Nanobody design against the TfoX/Sxy family regulator of Terracoccus luteus

Target, the TfoX/Sxy family transcriptional regulator of competence genes: MSTSDEAGVQAVDEARESFVDLLPMGPDIELRRMFGTLAALVDGHVFALVLGDQIGVKVGEAGRSELSRMPGSAPLLLGGRPMVSFPALPPGLDDDEVHAWLSRARDHVVAHPPQPRRRRR

Starting nanobody, numbered sequentially along the chain: QVQLVESGGRLVQTGGSLRLSCAASGDLSKIYVMGWFRQAPGKEREFVAAIGWIIGKTYYADSVAGRFTISRDNAKNTVALQMNSLKPEDTAIYYCAALFEDEGGDLHIYWGQGTQVTVSS

In silico complex, binder last:
């Protein structure tokens, strides 16, 4: 994926750096590139990702509803399709807030034990 | 399950053209994007092009922009990569890939088997 706008390049870099720096740590945490996203996985399940200048978090319906009401809320679009399971964090959150949302996403996915899932490569 | 089958890779001369095709089958309702990656000997697999499965928005790596065109055929569930003005540096195994969301909201990449493209000088 290409970036050609200097302001857009800076925002993408900042979002990716924030995502990586603020992830909850643990031996079961993995990062994986997925079609221009960087995804964070816990026990093999994606709980968060960064796409462009946005961070999406899998926080369940309650968390999705909460995020949708925050100022600056916008859907995370991949290929033009809204990623309903991964609502985007609004702009302007500080580091502690971003870390808290990432941790909540990790905890949400851990608390909902894996369903039988498709074979991984 | 989603299955991806590539075809069309072969030997071509510098400056030539080649069209790769990828047929998708199985449960396609949860695909966000499909696209192409490539891997040259001794290098990491790199992004080439992608197309949104529903909206059809296209994405290209800088190295192929203006020379390659990705498209889809909705009736046949295929994605094609038209490669023009080929260079020796385009020599690689080309992999079709799809970003898919399962019933639990987990994201996966499905990969095809790969098709060899060789561009002779």
């Amino acid at each position: 994926m290409s970036t050609s706008d200097e302001a857009g390049v800076q925002a993408v870099d900042e979002a990716r750096e924030s995502f990586v720096d603020l992830l909850p740590m643990g031996p079961d945490i993995e990062l994986r590139r997925m079609f221009g996203t960087l995804a964070a996985l816990v026990d093999g399940h994606v709980f968060a990702l960064v796409l462009g200048d946005q961070i999406g978090v899998k926080v369940g319906e309650a968390g999705r509803s909460e995020l949708s009401r925050m100022p600056g809320s916008a859907p995370l679009l991949l290929g033009g399709r809204p990623m309903v399971s991964f609502p985007a964090l609004p702009p302007g959150l500080d580091d502690d807030e971003v870390h808290a949302w990432l941790s909540r996403a990790r905890d949400h996915v851990v608390a909902h034990p894996p369903q039988p899932r498709r074979r991984r490569r | 399950q989603v299955q991806l089958v590539e075809s069309g890779g072969r030997l071509v001369q510098t400056g030539g053209s080649l069209r790769l095709s990828c047929a998708a089958s199985g449960d396609l309702s949860k695909i966000y994007v499909m696209g192409w990656f490539r891997q040259a000997p001794g290098k990491e697999r790199e992004f080439v092009a992608a197309i949104g499965w529903i909206i059809g928005k296209t994405y290209y790596a800088d190295s192929v922009a203006g020379r390659f065109t990705i498209s889809r055929d909705n009736a046949k569930n295929t994605v094609a990569l038209q490669m023009n003005s080929l260079k020796p540096e385009d020599t690689a195994i080309y992999y079709c890939a799809a970003l898919f969301e399962d019933e639990g909201g987990d994201l996966h990449i499905y990969w095809g088997q790969g098709t060899q493209v060789t561009v002779s000088s």

All structures and outcomes here are computed predictions, and none has been tested experimentally.

Mutant 1. F100Y added a hydroxyl to a CDR3 ring that had no lasting contact with the target. Predicted affinity following the swap turned out essentially unchanged, and the starting design remained the parent sequence. Y100 found no steady partner either, which probably explains the indifference. Elsewhere, binder Y59 lost its contact with target G79 at no evident cost.

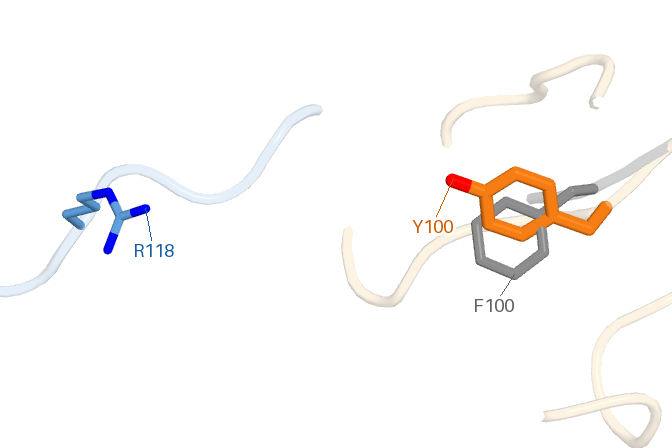
F100Y near target R118, with the old side chain in gray, the new one in orange and the target's residues in blue. The close-ups each come from a single predicted structure, whose polar contacts are dashed; the text counts only contacts that most of the models share.

Mutant 2. G52R+Y59F+A98T changed two CDR2 positions and one in CDR3. Binder G52 had grazed target G79, Y59 had rested against that same glycine, and A98 had lightly touched target F35. For this mutant, predicted association with the target was strongly disfavored relative to the parent sequence, which was kept. The binder could not be placed reliably, so there were no new contacts to read. A long, charged arginine may not have fitted where a glycine had been, though either of the other swaps could have contributed.

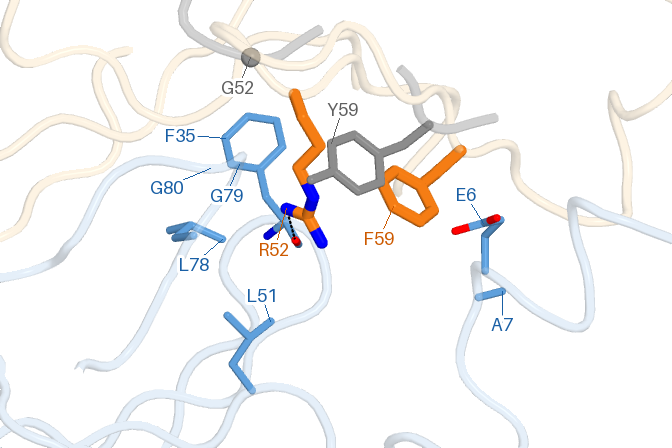
G52R+Y59F, with target F35, L78, G79 and G80 among the residues drawn.

Mutant 3. V33A+L99A shortened two hydrophobic side chains. Binder V33 in CDR1 had lain against target F35 and L78, while L99 in CDR3 had contacted both of these and target M34. The predicted affinity conferred by the pair trailed far behind that of the parent sequence, and the swaps were dropped. No dependable binding mode emerged. Both residues had covered the same nonpolar patch, and two methyl groups were probably too small to fill the space they left.

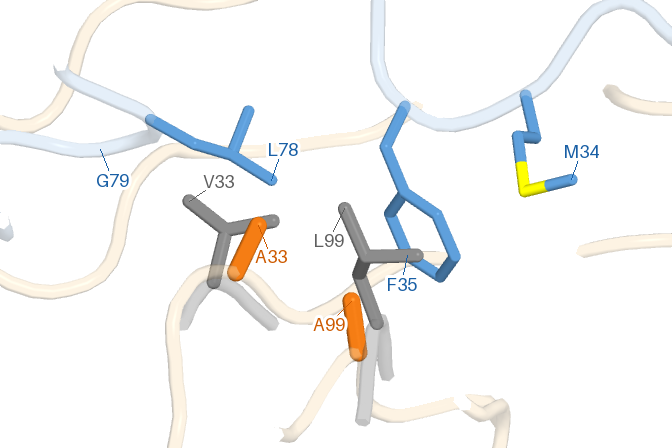
V33A+L99A beside target M34, F35, L78 and G79.

Mutant 4. Y32K+Y110F replaced a tyrosine in CDR1 and another in CDR3. Binder Y32 had nestled against target L78, R81 and M83, whereas Y110 had made no persistent contact. With both swaps in place, the binder was predicted to underperform the parent sequence by a wide margin, so neither was retained. Its position on the target was uncertain. Y32K was the likelier cause, since it removed a broad ring from between nonpolar side chains and brought a positive charge close to target R81, but it was not tested alone.

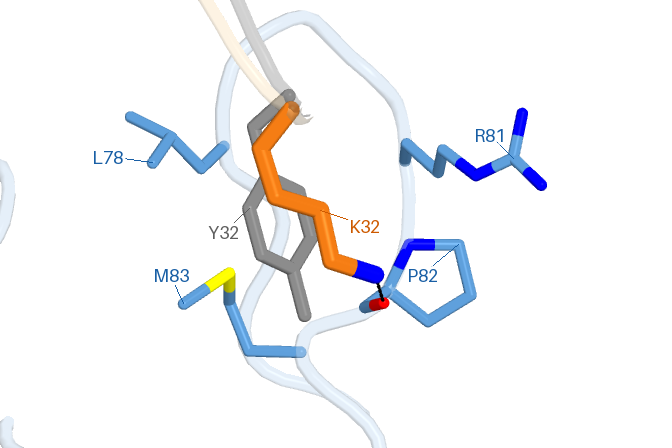
Y32K beside target L78, R81, P82 and M83.

Mutant 5. V33P+Y110N returned to binder V33, the neighbor of target F35 and L78, and to Y110, which had no steady partner. Computed affinity came out much lower, and the parent sequence stood. Again there was no trustworthy model of the complex. Proline restricts the backbone and lacks an amide hydrogen, so it may have distorted the end of CDR1. Both mutants that replaced V33 fared badly, consistent with a need for its branched side chain, but so did both that replaced Y110, and a role for that ring in supporting CDR3 could not be excluded.

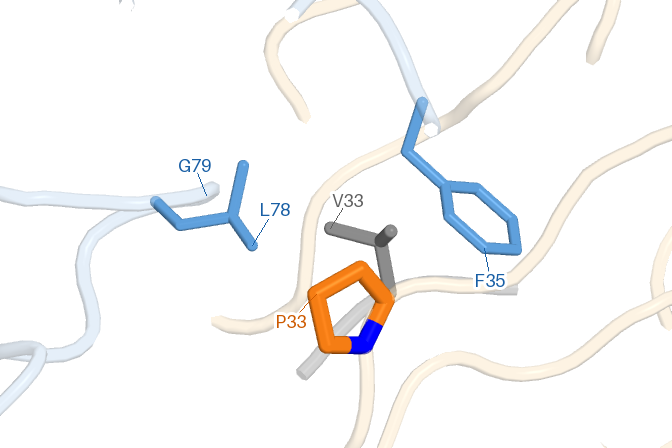
V33P beside target F35, L78 and G79.

Mutant 6. K30G removed a CDR1 side chain that had only brushed target R81. Modelled association was favored over that of the parent sequence, and this mutant became the new parent. G30 made similarly marginal contact with the arginine, so the contacts did not explain the gain. Removing a positive charge near target R81 may have helped. Glycine might also have let the loop settle more easily, with binder S29 and I31 on either side hydrogen bonding to that arginine through their backbones.

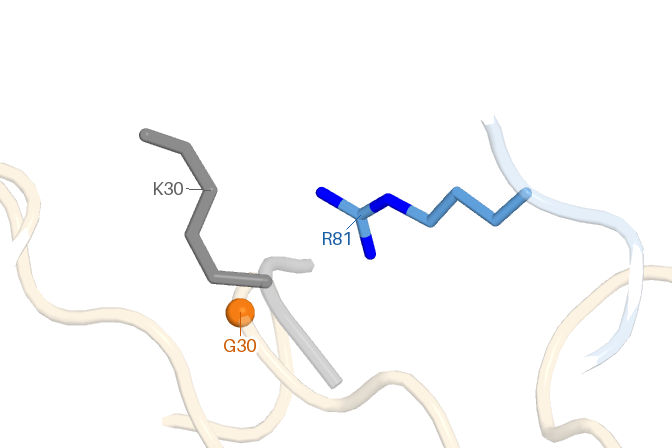
K30G next to target R81.

Mutant 7. G104D+H108S altered CDR3. In the current parent, binder G104 had only glancing contact with target K58, P114 and Q115, and H108 had skimmed target M34. The predicted affinity of the pair exceeded that of the parent sequence, and both swaps were carried forward. D104 hydrogen bonded through its backbone to target K58, lay against P114 and used its side chain to bond to the backbone of Q115. S108 stayed at the fringe of target M34, while binder I109 gained contact with target F35. The aspartate plausibly secured the loop, and its negative charge would suit the nearby lysine, although its effect was not separated from that of H108S.

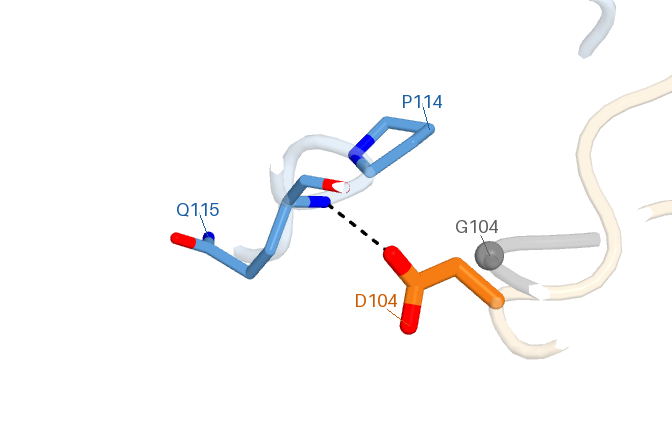
G104D beside target P114 and Q115.

Mutant 8. G52L+D106I+S108G combined one CDR2 swap with two in CDR3. Binder D106 had hydrogen bonded to target H45 and leaned on both H45 and P114, while G52 and S108 had been in faint contact with target G79 and M34, respectively. The resulting binder was predicted to fall far short of the parent sequence and was set aside.

I106 still met target P114 but no longer engaged H45, as expected of a side chain that cannot hydrogen bond. L52 only grazed target L78 and G79, and G108 remained marginal. Binder I55 shifted from target G80 to G79, L99 lost target L78, and D104 lost its backbone bond to target K58. The missing polar contacts and crowding at position 52 were both plausible causes, the latter echoing the arginine of mutant 2.

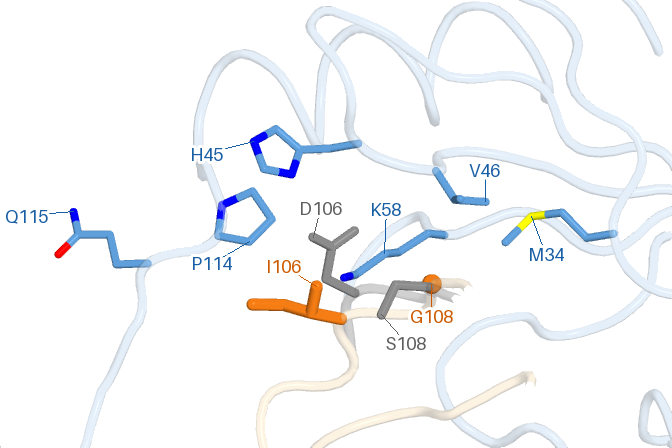
D106I+S108G among target M34, H45, V46, K58, P114 and Q115.

Mutant 9. F100N+I109V made two CDR3 side chains smaller. Binder F100 had no regular partner, and I109 had sat against target M34 and F35. Predicted affinity following these swaps was about the same, leaving the parent sequence in place. N100 stayed unengaged, and V109 preserved the contacts of the isoleucine. A slightly shorter branched side chain seemed sufficient at this edge of the hydrophobic patch.

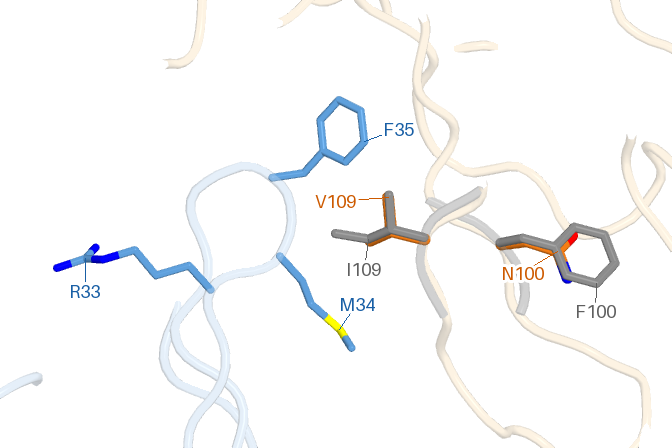
F100N+I109V with target R33, M34 and F35.

Mutant 10. W53L exchanged a CDR2 tryptophan that had no sustained contact with the target. Association was predicted to be heavily disfavored relative to the parent sequence, and the swap was not adopted. L53 did not engage the target either, so direct contacts offered no explanation. The large ring may have supported the shape of CDR2 in this particular sequence, where it was followed by two isoleucines.

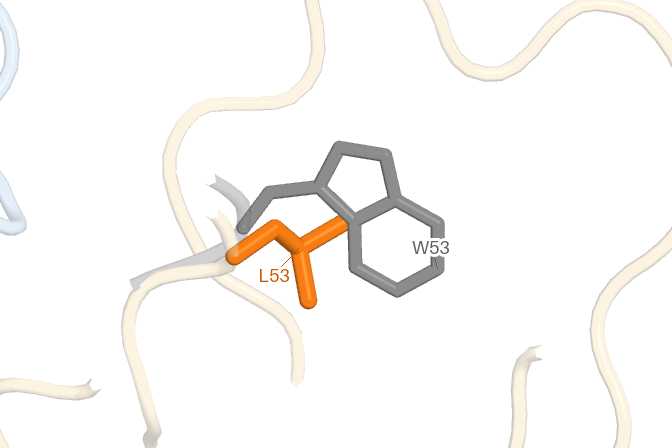
W53L, with no target residue close enough to be drawn.

Mutant 11. W53L+I54G+I55D rewrote three consecutive CDR2 positions. Binder W53 had no steady partner, I54 had just reached target R81, and I55 had rested on target G80. The computed affinity conferred by the set exceeded that of the parent sequence, and the mutant took over as parent.

G54 and D55 each formed a main-chain hydrogen bond with the backbone of target G79. D55 also fitted against target G79 and G80, and its side chain bonded to the backbone of G80. L53 lightly touched target G79 and R81, while binder D106 stopped leaning on target H45 but kept its hydrogen bond. A glycine-rich target loop offers mostly backbone, which a flexible glycine and a short polar side chain could probably match better than two isoleucines. Since W53L alone had been strongly unfavorable, the gain depended on I54G, I55D or both.

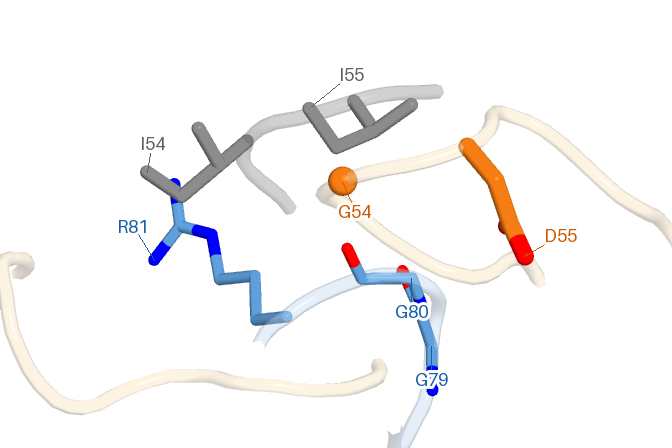
I54G+I55D beside target G79, G80 and R81.

Mutant 12. F100N+I109V was tried again, now with the altered CDR2. As before, binder F100 had been free of steady contacts and I109 had adjoined target M34 and F35. With the pair in place, the binder appeared to match the parent sequence in predicted affinity, and the parent was retained. V109 again held both contacts and N100 made none that lasted. Together with mutant 1, this suggested that position 100 contributed little to the interface.

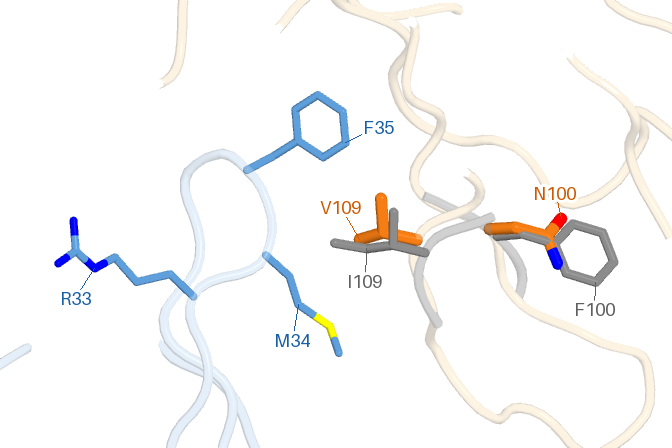
F100N+I109V in the new parent, with target R33, M34 and F35.

Mutant 13. L28T put a small polar residue at a CDR1 position that had been on the margin of target R81. Modelled affinity turned out roughly unchanged, so the parent sequence stayed. T28 had no persistent contact with the target, and the leucine's slight touch had probably been worth little.

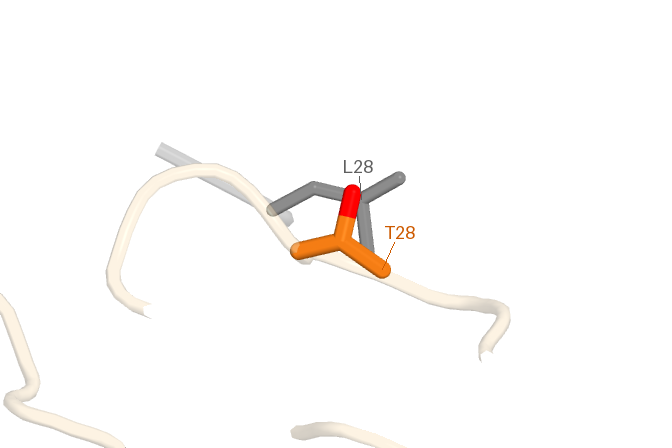
L28T, with no target residue within drawing range.

Mutant 14. L53T revisited CDR2, where the binder's leucine had skimmed target G79 and R81. Predicted association was on par with that of the parent sequence, and L53 was kept. T53 made the same light contacts. With G54 and D55 holding the target backbone, position 53 seemed to need neither a large ring nor a hydrophobic side chain, in contrast to its sensitivity in mutant 10.

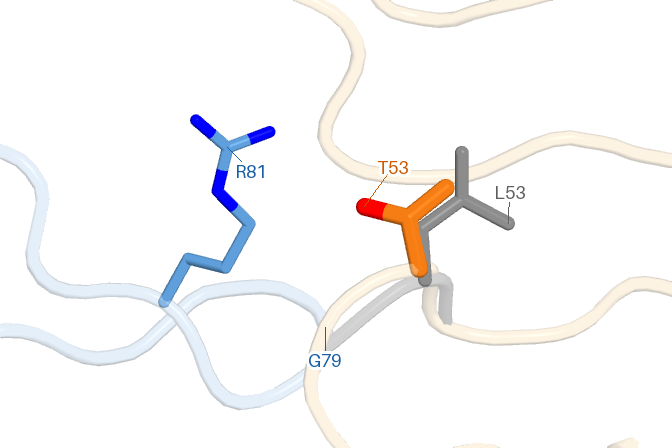
L53T beside target G79 and R81.

Mutant 15. L28Y+A50L+D102Q placed a swap in each CDR. Binder L28 had grazed target R81, A50 had sat against target F35, and D102 had no stable partner. The expected affinity of this combination trailed that of the parent sequence, and it was not taken up. L50 still contacted target F35, Y28 and Q102 made no lasting contacts, and binder D104 lost its backbone bond to target K58. Leucine may have crowded the phenylalanine, or Q102 may have shifted CDR3, but the effects could not be separated.

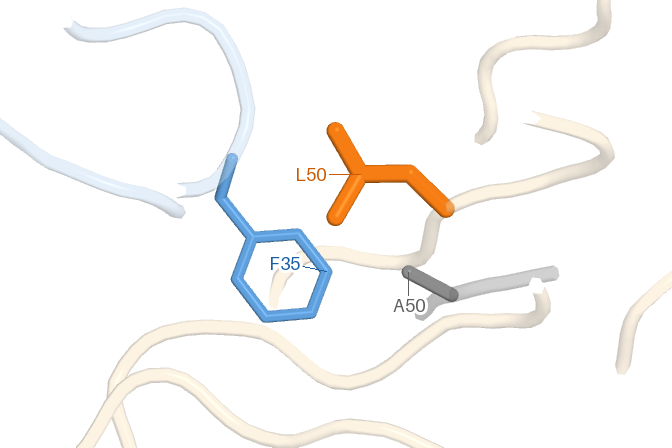
A50L next to target F35.

The best design overall was mutant 11, which carried K30G+W53L+I54G+I55D+G104D+H108S. It was predicted to bind far better than the starting nanobody, and its interface was modelled with confidence.

Final sequence: QVQLVESGGRLVQTGGSLRLSCAASGDLSGIYVMGWFRQAPGKEREFVAAIGLGDGKTYYADSVAGRFTISRDNAKNTVALQMNSLKPEDTAIYYCAALFEDEDGDLSIYWGQGTQVTVSS

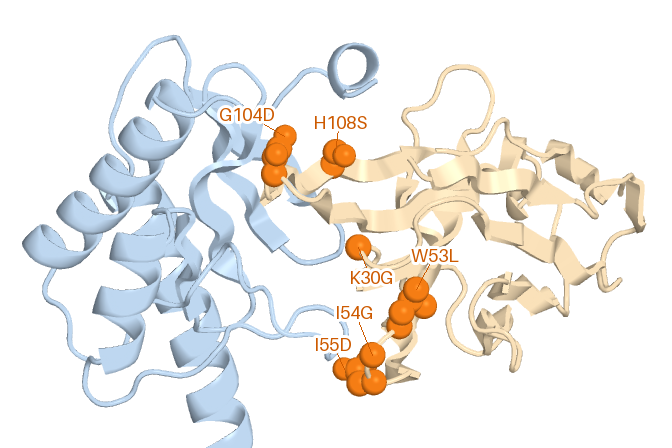
The final complex, with the target in pale blue, the binder in pale orange and the side chains that differ from the start as orange spheres.

The predictions favored a binder that combined close nonpolar packing with short polar residues at the rim. Target F35 was surrounded by binder V33, F37, A50, A97, L99 and I109, with valine tolerated at 109. The aromatic Y32 of the binder covered target L78, R81 and M83, and binder L107 met target V46, M83 and F86. Several of these positions were never varied, so their importance rested on the modelled contacts alone.

Around this core, the favored design had glycine at 30, between the backbone bonds to target R81, and G54 with D55 against the backbone of target G79 and G80. In CDR3, it had D104 reaching target K58, P114 and Q115, the G105 backbone bonding to target K58, D106 bonding to target H45, and E101 bonding to target S85. Binder position 100 tolerated substitution, as did 28 and 53 with threonine once CDR2 had changed.

The predictions argued against replacing W53 with leucine while I54 and I55 remained. More tentatively, because these swaps came only in combinations, they disfavored shrinking V33 and L99, proline at 33, lysine at 32, replacing Y110, bulky residues at 50 or 52, and a nonpolar side chain at 106.